The target is the putative Se/S carrier protein-like domain-containing protein from Actinomycetota.

Target sequence: MREPTVPYVVYGFGSTHDALVGERTLLEADVTTVTIPTPKGIGGLCGISLRVPWLEGADADVALLRAGCRWTARIEMLDF

Starting minibinder: NLLSKIKKVEGEIKVRKRKRKEGDKIVHSFGIKLKINGETYFFNAFLYMDKKGKKPLEIELVSQYSDELVEIAEDWLKENMDELVKKVLQ

This is the structural model for those sequences.
């Protein structure tokens, strides 16, 4: 069981295409992924970002890197 | 006085229930929440186990923190390896 009291990882991308590829990549890798509007202050190159529970962040990193899916921003955020 | 303060480390291990295969290894994703001198840090890591999922082979710590913080986390994990293995095998 997950315990969602810890920070999330948010991935920002340079294009909508890259964000959608990232979303598919994470879903196919069985990583919990929520598509969100890009948070203010993370370098809003694209209006879409992907949010992953912190505990799954390393799995998300591996999946995205192996698929050649490049993020332009990666931050850890607390869920408010 | 960083050296005296880095000895006050409290930690908590959380293990992701889902595991995966990597070749002949079983991989568990886990995280540690460390409180170092009152500051909280979150580290992700992989525990690699043999193909039967019983024998720990390697820990890979994944972090963008400084090398000093990573070393503290690695030292803490060495001291808490039994807890990690127990949680993974639950």
């Amino acid at each position: 069981m997950r315990e969602p009291t810890v920070p999330y990882v948010v991935y920002g991308f340079g294009s909508t295409h890259d964000a959608l590829v990232g979303e598919r990549t994470l879903l196919e890798a069985d990583v919990t992924t929520v598509t969100i509007p890009t948070p203010k202050g993370i370098g809003g190159l694209c209006g879409i970002s992907l949010r992953v529970p912190w505990l799954e962040g390393a799995d998300a990193d591996v999946a995205l890197l192996r698929a050649g899916c490049r993020w332009t921003a990666r931050i850890e955020m607390l869920d408010f | 006085n960083l050296l005296s303060k880095i000895k006050k480390v409290e930690g908590e291990i959380k293990v992701r229930k889902r595991k995966r295969k990597e070749g002949d290894k079983i991989v568990h994703s886990f995280g540690i929440k460390l409180k170092i001198n009152g500051e909280t840090y979150f580290f992700n890591a992989f525990l690699y186990m043999d193909k039967k999922g019983k024998k720990p082979l390697e820990i890979e710590l994944v972090s963008q923190y400084s090398d000093e913080l990573v070393e503290i986390a690695e030292d803490w994990l060495k001291e808490n390896m039994d807890e990690l293995v127990k949680k993974v095998l639950q």

All structures and outcomes here are computed predictions, and none has been tested by experiment.

Does E22I push the binder's predicted affinity up or down? In the starting design, our first reference, binder Glu22 forms a salt bridge with Arg66 on a target helix.

Down. Ile22 finds no lasting contact, and binder Phe42 slips off target Pro7. A hydrocarbon side chain cannot pair with arginine's charge, so the missing bridge is the likely cause. The reference stays.

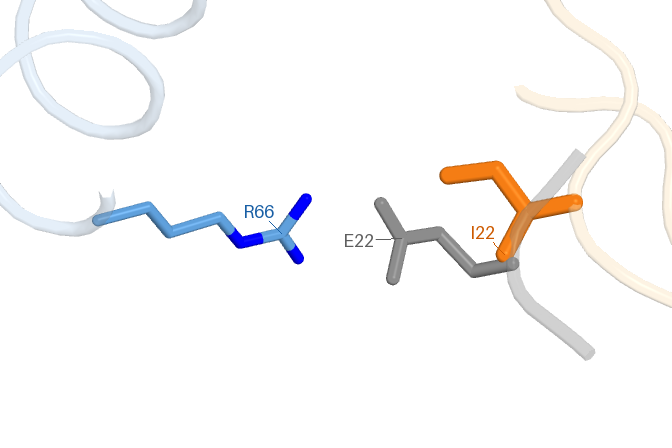
E22I beside target Arg66, with the old side chain in gray, the new one in orange and target residues in blue. Only one of the repeated predictions is pictured each time, with dashes for its possible hydrogen bonds; the description keeps to bonds found in a majority of the models.

Is the variant with K14L and F46L a weaker or stronger partner in the model? Binder Lys14 rests on target Leu55, while binder Phe46 covers the target's helical Ala58, Asp59 and Val62.

Weaker, it appears, so neither change is kept. Leu14 lies against target Trp54, and Leu46 reaches only Ala58. Binder Arg16 and Ser29 lose their bonds to Asp59, though Ser29 and binder Arg18 find new ones. Reduced coverage of the helix may matter, but the two changes cannot be separated.

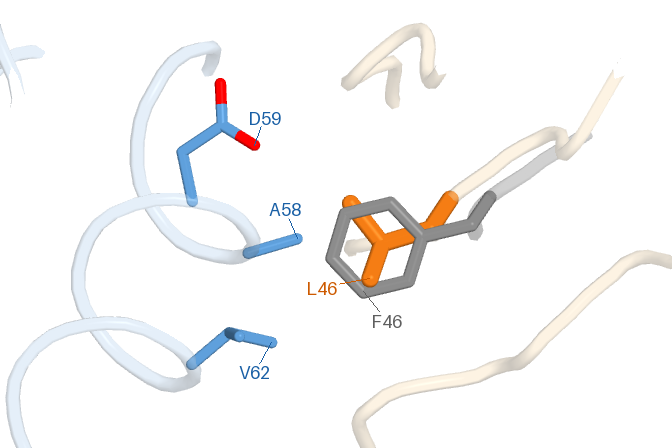
F46L with target Ala58, Asp59 and Val62.

Would a colleague be right to expect poorer binding from E22L with S29A? Binder Glu22 pairs with target Arg66, and Ser29, on the binder's third strand, hydrogen-bonds to target Asp59.

Yes, predicted binding is far poorer, and the reference stands. The model cannot place this variant with confidence. Both changes remove a polar partner for a charged target residue, which may explain a larger loss than with E22I alone.

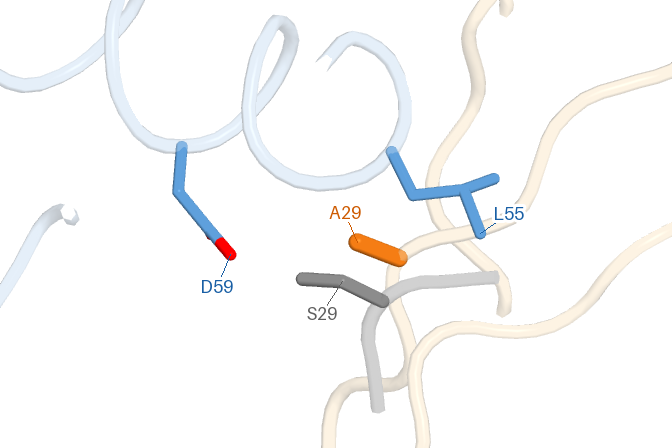
S29A with target Leu55 and Asp59.

How would you rate F42A for its predicted effect on binding? Phe42, on the binder's fourth strand, lies against target Val6, Pro7 and Trp54.

Beneficial, most likely, and this variant becomes the reference. Ala42 touches only Trp54, while binder Arg18 gains a hydrogen bond to the backbone of target Asp30. Perhaps the smaller side chain lets the binder settle more comfortably around the bulky tryptophan.

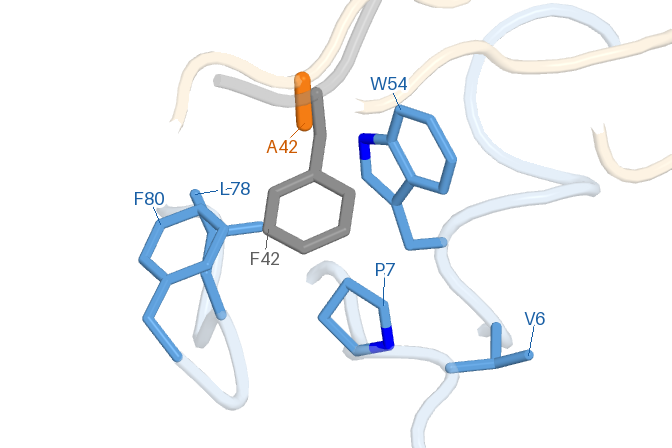
F42A with target Val6, Pro7, Trp54, Leu78 and Phe80.

Do G31F and I32L together raise or lower the computed affinity? On the binder's third strand, Gly31 grazes target Trp54 and Leu55, and Ile32 grazes Trp54.

They lower it sharply and are dropped. No reliable arrangement of the complex emerges. A phenyl ring may not fit where glycine left room for the target, though the leucine could also disturb the strand.

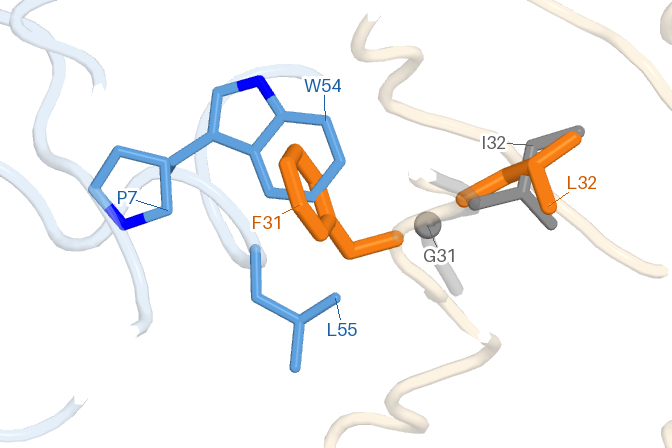
G31F and I32L laid onto the reference pose, with target Pro7, Trp54 and Leu55.

Do R16V and K33L make a weaker or stronger predicted partner? Arg16, in a binder loop, hydrogen-bonds to the backbone of target Asp30, leans on Leu55 and Glu56, and forms salt bridges with Glu56 and Asp59. Binder Lys33 only brushes target Thr5.

Apparently neither, so the reference is unchanged. The binder shifts, with Val16 against Leu55 and Leu33 against target Trp54 and Phe80. Binder Ala42 also reaches Phe80, and binder Arg18 takes over the bridges to Glu56 and Asp59. This substitute arginine and the added nonpolar contact plausibly offset the loss of Arg16.

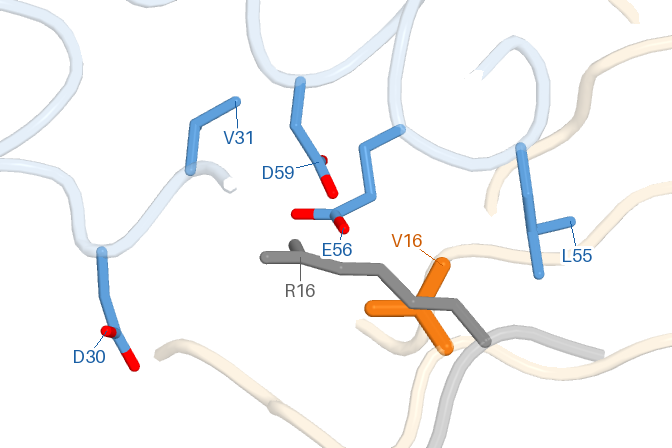
R16V with target Asp30, Val31, Leu55, Glu56 and Asp59.

Is it true that A42L with N44S is predicted to bind more poorly than the reference? Binder Ala42 touches target Trp54. Binder Asn44, on the same strand, hydrogen-bonds to the Trp54 backbone and sits against Trp54 and Ala58.

Yes, by a wide margin, and the pair is discarded. The model finds no convincing binding position. Serine may be too short to replace asparagine's hydrogen bond, and leucine restores bulk where trimming it had helped. Either could be responsible.

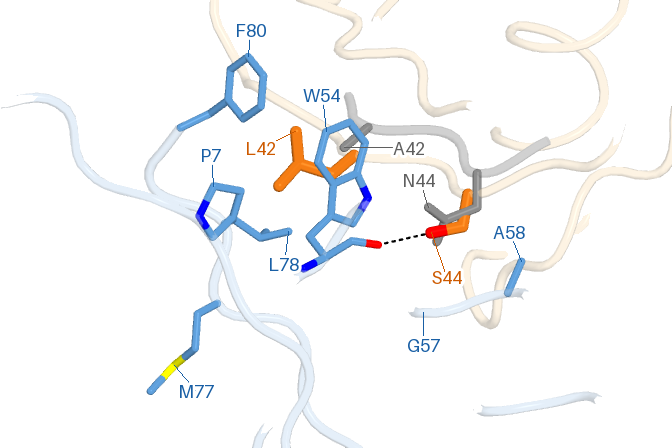
N44S and A42L with target Pro7, Trp54, Gly57, Ala58, Met77, Leu78 and Phe80.

What rating would you give R18M with E22F for modelled binding? The binder's loop residue Arg18 holds target Asp30 through a salt bridge, a backbone hydrogen bond and close packing. Binder Glu22 bridges to target Arg66.

Very harmful, most likely, so the reference remains. The variant's placement is too uncertain to read contacts from. Two charge pairs are removed at once, and neither nonpolar replacement can rebuild them.

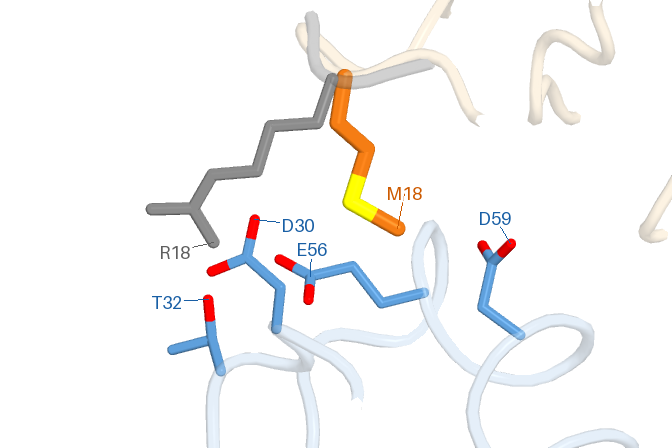
R18M laid onto the reference pose, with target Asp30, Thr32, Glu56 and Asp59.

Which way does F43I move the predicted affinity? Phe43, on the binder's fourth strand, makes only glancing contact with target Trp54.

Steeply down, and it is not kept. No dependable complex is predicted, which so slight a contact does not explain. Since neighboring side chains on a strand point in opposite directions, Phe43 may support the binder's own core while positions 42 and 44 face the target.

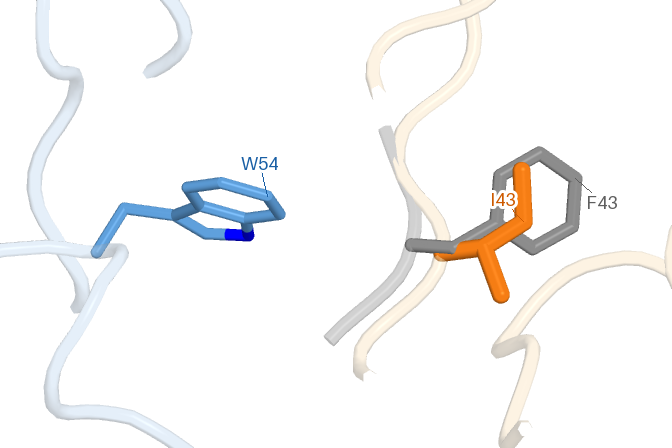
F43I laid onto the reference pose, with target Trp54.

Is the variant carrying R16Y and I32V modelled as a weaker or stronger partner? Binder Arg16 engages target Asp30, Leu55, Glu56 and Asp59, whereas binder Ile32 scarcely meets Trp54.

Much weaker, it appears, and the reference holds. The binder has no well-defined position on the target. Tyrosine brings a rigid, uncharged ring to an acidic patch, and valine may leave a gap in the binder's own packing. Their shares of the loss are unknown.

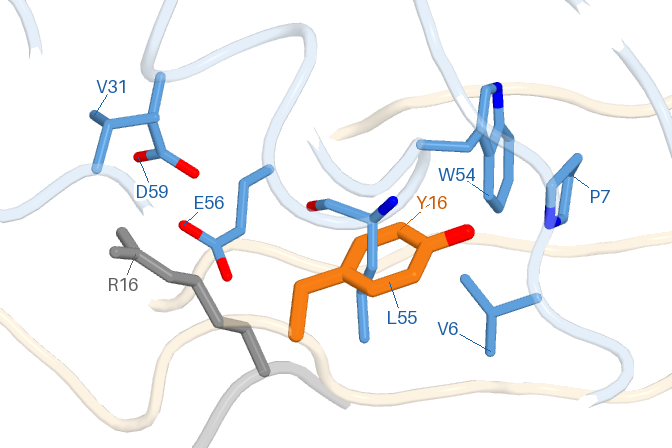
R16Y laid onto the reference pose, with target Val6, Pro7, Val31, Trp54, Leu55, Glu56 and Asp59.

If a colleague expects F43Y with V62W to weaken binding, does the prediction agree? Binder Phe43 skims target Trp54, and the binder's Val62, on its fifth strand, rests on target Ala58.

Yes, the predicted loss is large, and both are set aside. No trustworthy pose is found. Tryptophan may crowd the target helix, while tyrosine's hydroxyl could be unwelcome if position 43 is buried within the binder.

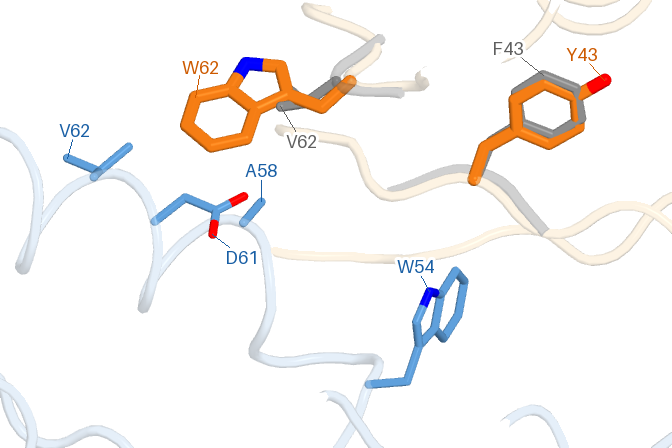
V62W and F43Y laid onto the reference pose, with target Trp54, Ala58, Asp61 and Val62.

How do K33R and F46L rate as changes to predicted binding? Binder Lys33 just reaches target Thr5, and binder Phe46 lies on target Ala58 and Val62.

Very harmful, most likely, so neither is adopted. The binder moves, placing Arg33 against target Trp54 and in a salt bridge with Glu76. Leu46 touches target Ala58, Asp59 and Val62. Binder Asn44 gains a hydrogen bond to target Arg74, while binder Arg18 loses its bond to the Asp30 backbone. These contacts do not readily explain so large a drop, although both variants containing F46L fare poorly.

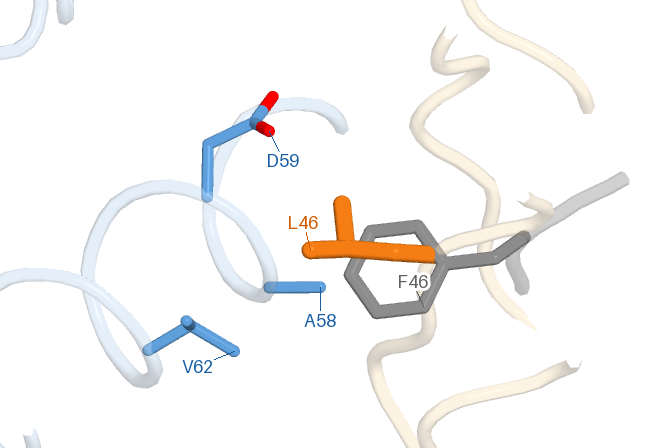
F46L with target Ala58, Asp59 and Val62.

Would you expect R16K with K33A to send affinity up or down? Binder Arg16 bridges target Glu56 and Asp59, touches Leu55 and bonds to the Asp30 backbone. Binder Lys33 sits at the fringe of target Thr5.

Down, the model says, and the reference is retained. Lys16 still touches Glu56 and bridges Asp59, but loses the other links. Ala33 has no consistent partner, and binder Arg18 no longer nestles against Asp30. Lysine's single amino group probably cannot span as many partners as arginine's broad tip, and alanine offers nothing in return.

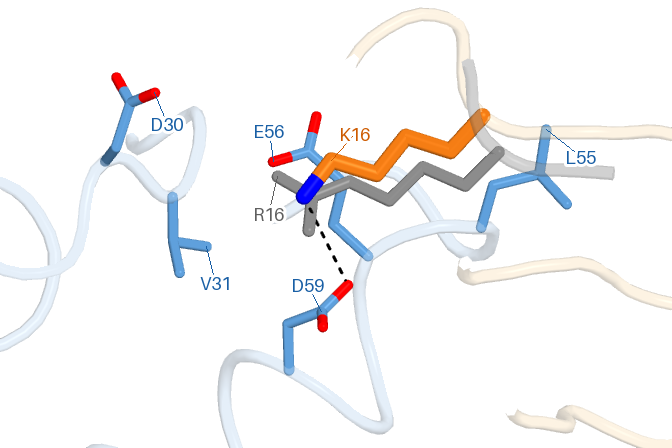
R16K with target Asp30, Val31, Leu55, Glu56 and Asp59.

Do V15H and R16M give a weaker or stronger partner in the prediction? Val15, on the binder's first strand, lightly touches target Leu55, next to binder Arg16 and its bonds to Asp30, Glu56 and Asp59.

Far weaker, it appears, and both are left behind. The model settles on no credible complex. Methionine has length but no charge, and histidine may unsettle the strand. Unlike R16V, this loss of arginine comes with no nonpolar change at position 33 that might compensate.

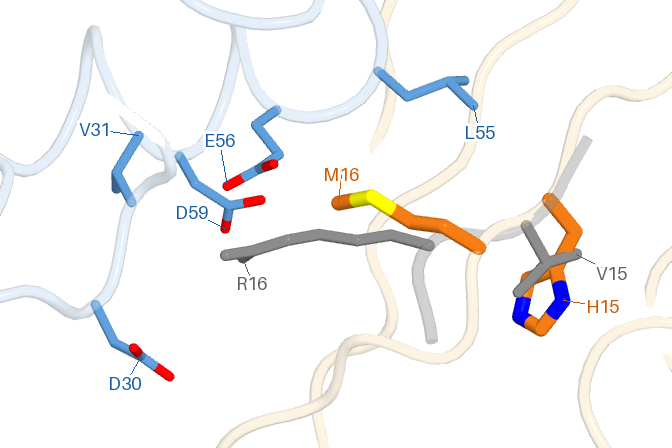
R16M and V15H with target Asp30, Val31, Leu55, Glu56 and Asp59.

Is a colleague correct to think that K14L with K33M binds more poorly in the model? Binder Lys14 lies on target Leu55, and binder Lys33 hardly touches Thr5.

No, it is predicted to bind more strongly and becomes the reference. Leu14 stays on Leu55, and Met33 now presses against target Trp54. Binder Arg18 loses its backbone hydrogen bond to Asp30, and binder Val62 leaves Ala58. Nonpolar side chains probably suit this tryptophan and leucine patch better than lysines do. K14L also appeared in a losing pair, so neither change earns the credit alone.

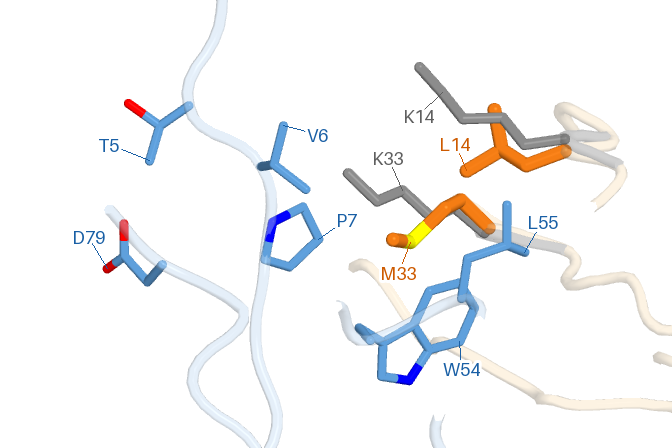
K14L and K33M with target Thr5, Val6, Pro7, Trp54, Leu55 and Asp79.

How would you judge the predicted effect of R18K with F30L? Binder Arg18 lies against target Asp30 and forms a salt bridge with it. Phe30, on the binder's third strand, has only marginal contact with target Leu55.

Beneficial, most likely, and the pair enters the reference. Lys18 preserves the packing and the bridge, and Leu30 remains marginal. Binder Phe46 regains target Asp59, and binder Val62 returns to Ala58. The binder may sit a little better on the helix, but the contacts do not show which change is responsible.

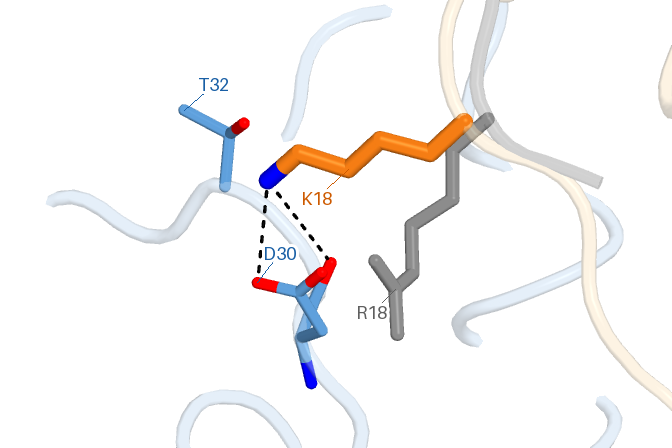
R18K with target Asp30 and Thr32.

Does R20E drive the computed affinity up or down? Arg20, on the binder's second strand, forms a salt bridge with target Asp59 but also lies near the positively charged target Arg66.

Far down, so it is rejected. The binder can no longer be placed with confidence. Glutamate might suit Arg66, but it forfeits the bridge and puts a negative charge beside Asp59, which seems to matter more.

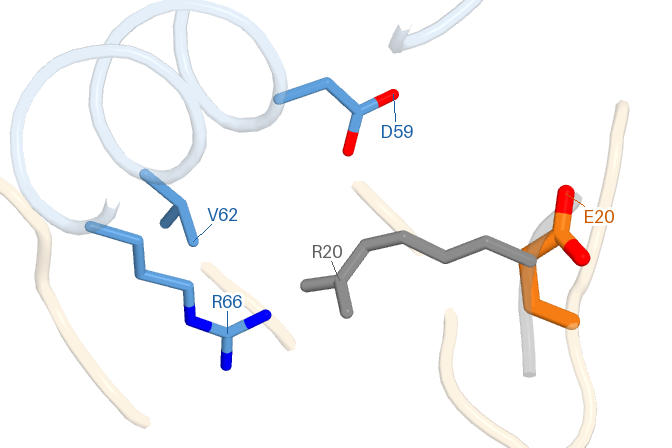
R20E with target Asp59, Val62 and Arg66.

The best design overall carries F42A, K14L, K33M, R18K and F30L. It has a confidently modelled interface and is predicted to bind far better than the starting design.

Final sequence: NLLSKIKKVEGEILVRKKKRKEGDKIVHSLGIMLKINGETYAFNAFLYMDKKGKKPLEIELVSQYSDELVEIAEDWLKENMDELVKKVLQ

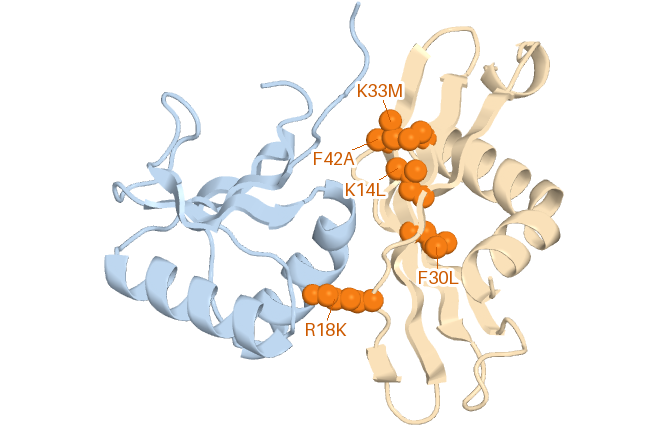
The whole final complex, with the target in pale blue, the binder in pale orange and side chains that differ from the start as orange spheres.

The predictions favor a binder that covers the target's Trp54 and Leu55 with nonpolar side chains of suitable size: leucine at binder position 14, methionine at 33 and a small alanine at 42. Binder Asn44 adds hydrogen bonds to Trp54, while binder Phe46 and Val62 lie along the helix around target Ala58.

Around that patch, they favor matched charges. Target Glu56 and Asp59 are met by binder Arg16, with Arg20 and the Ser29 hydroxyl also serving Asp59. Target Asp30 takes a positive residue at binder position 18, and target Arg66 takes a glutamate at 22.

They disfavor an acid at binder position 20, a nonpolar residue at 22 and replacement of Phe43, despite its slight contact. On the less certain evidence of paired changes, they also argue against large rings at 31 or 62, leucine at 46, and giving up Arg16 without compensating contacts.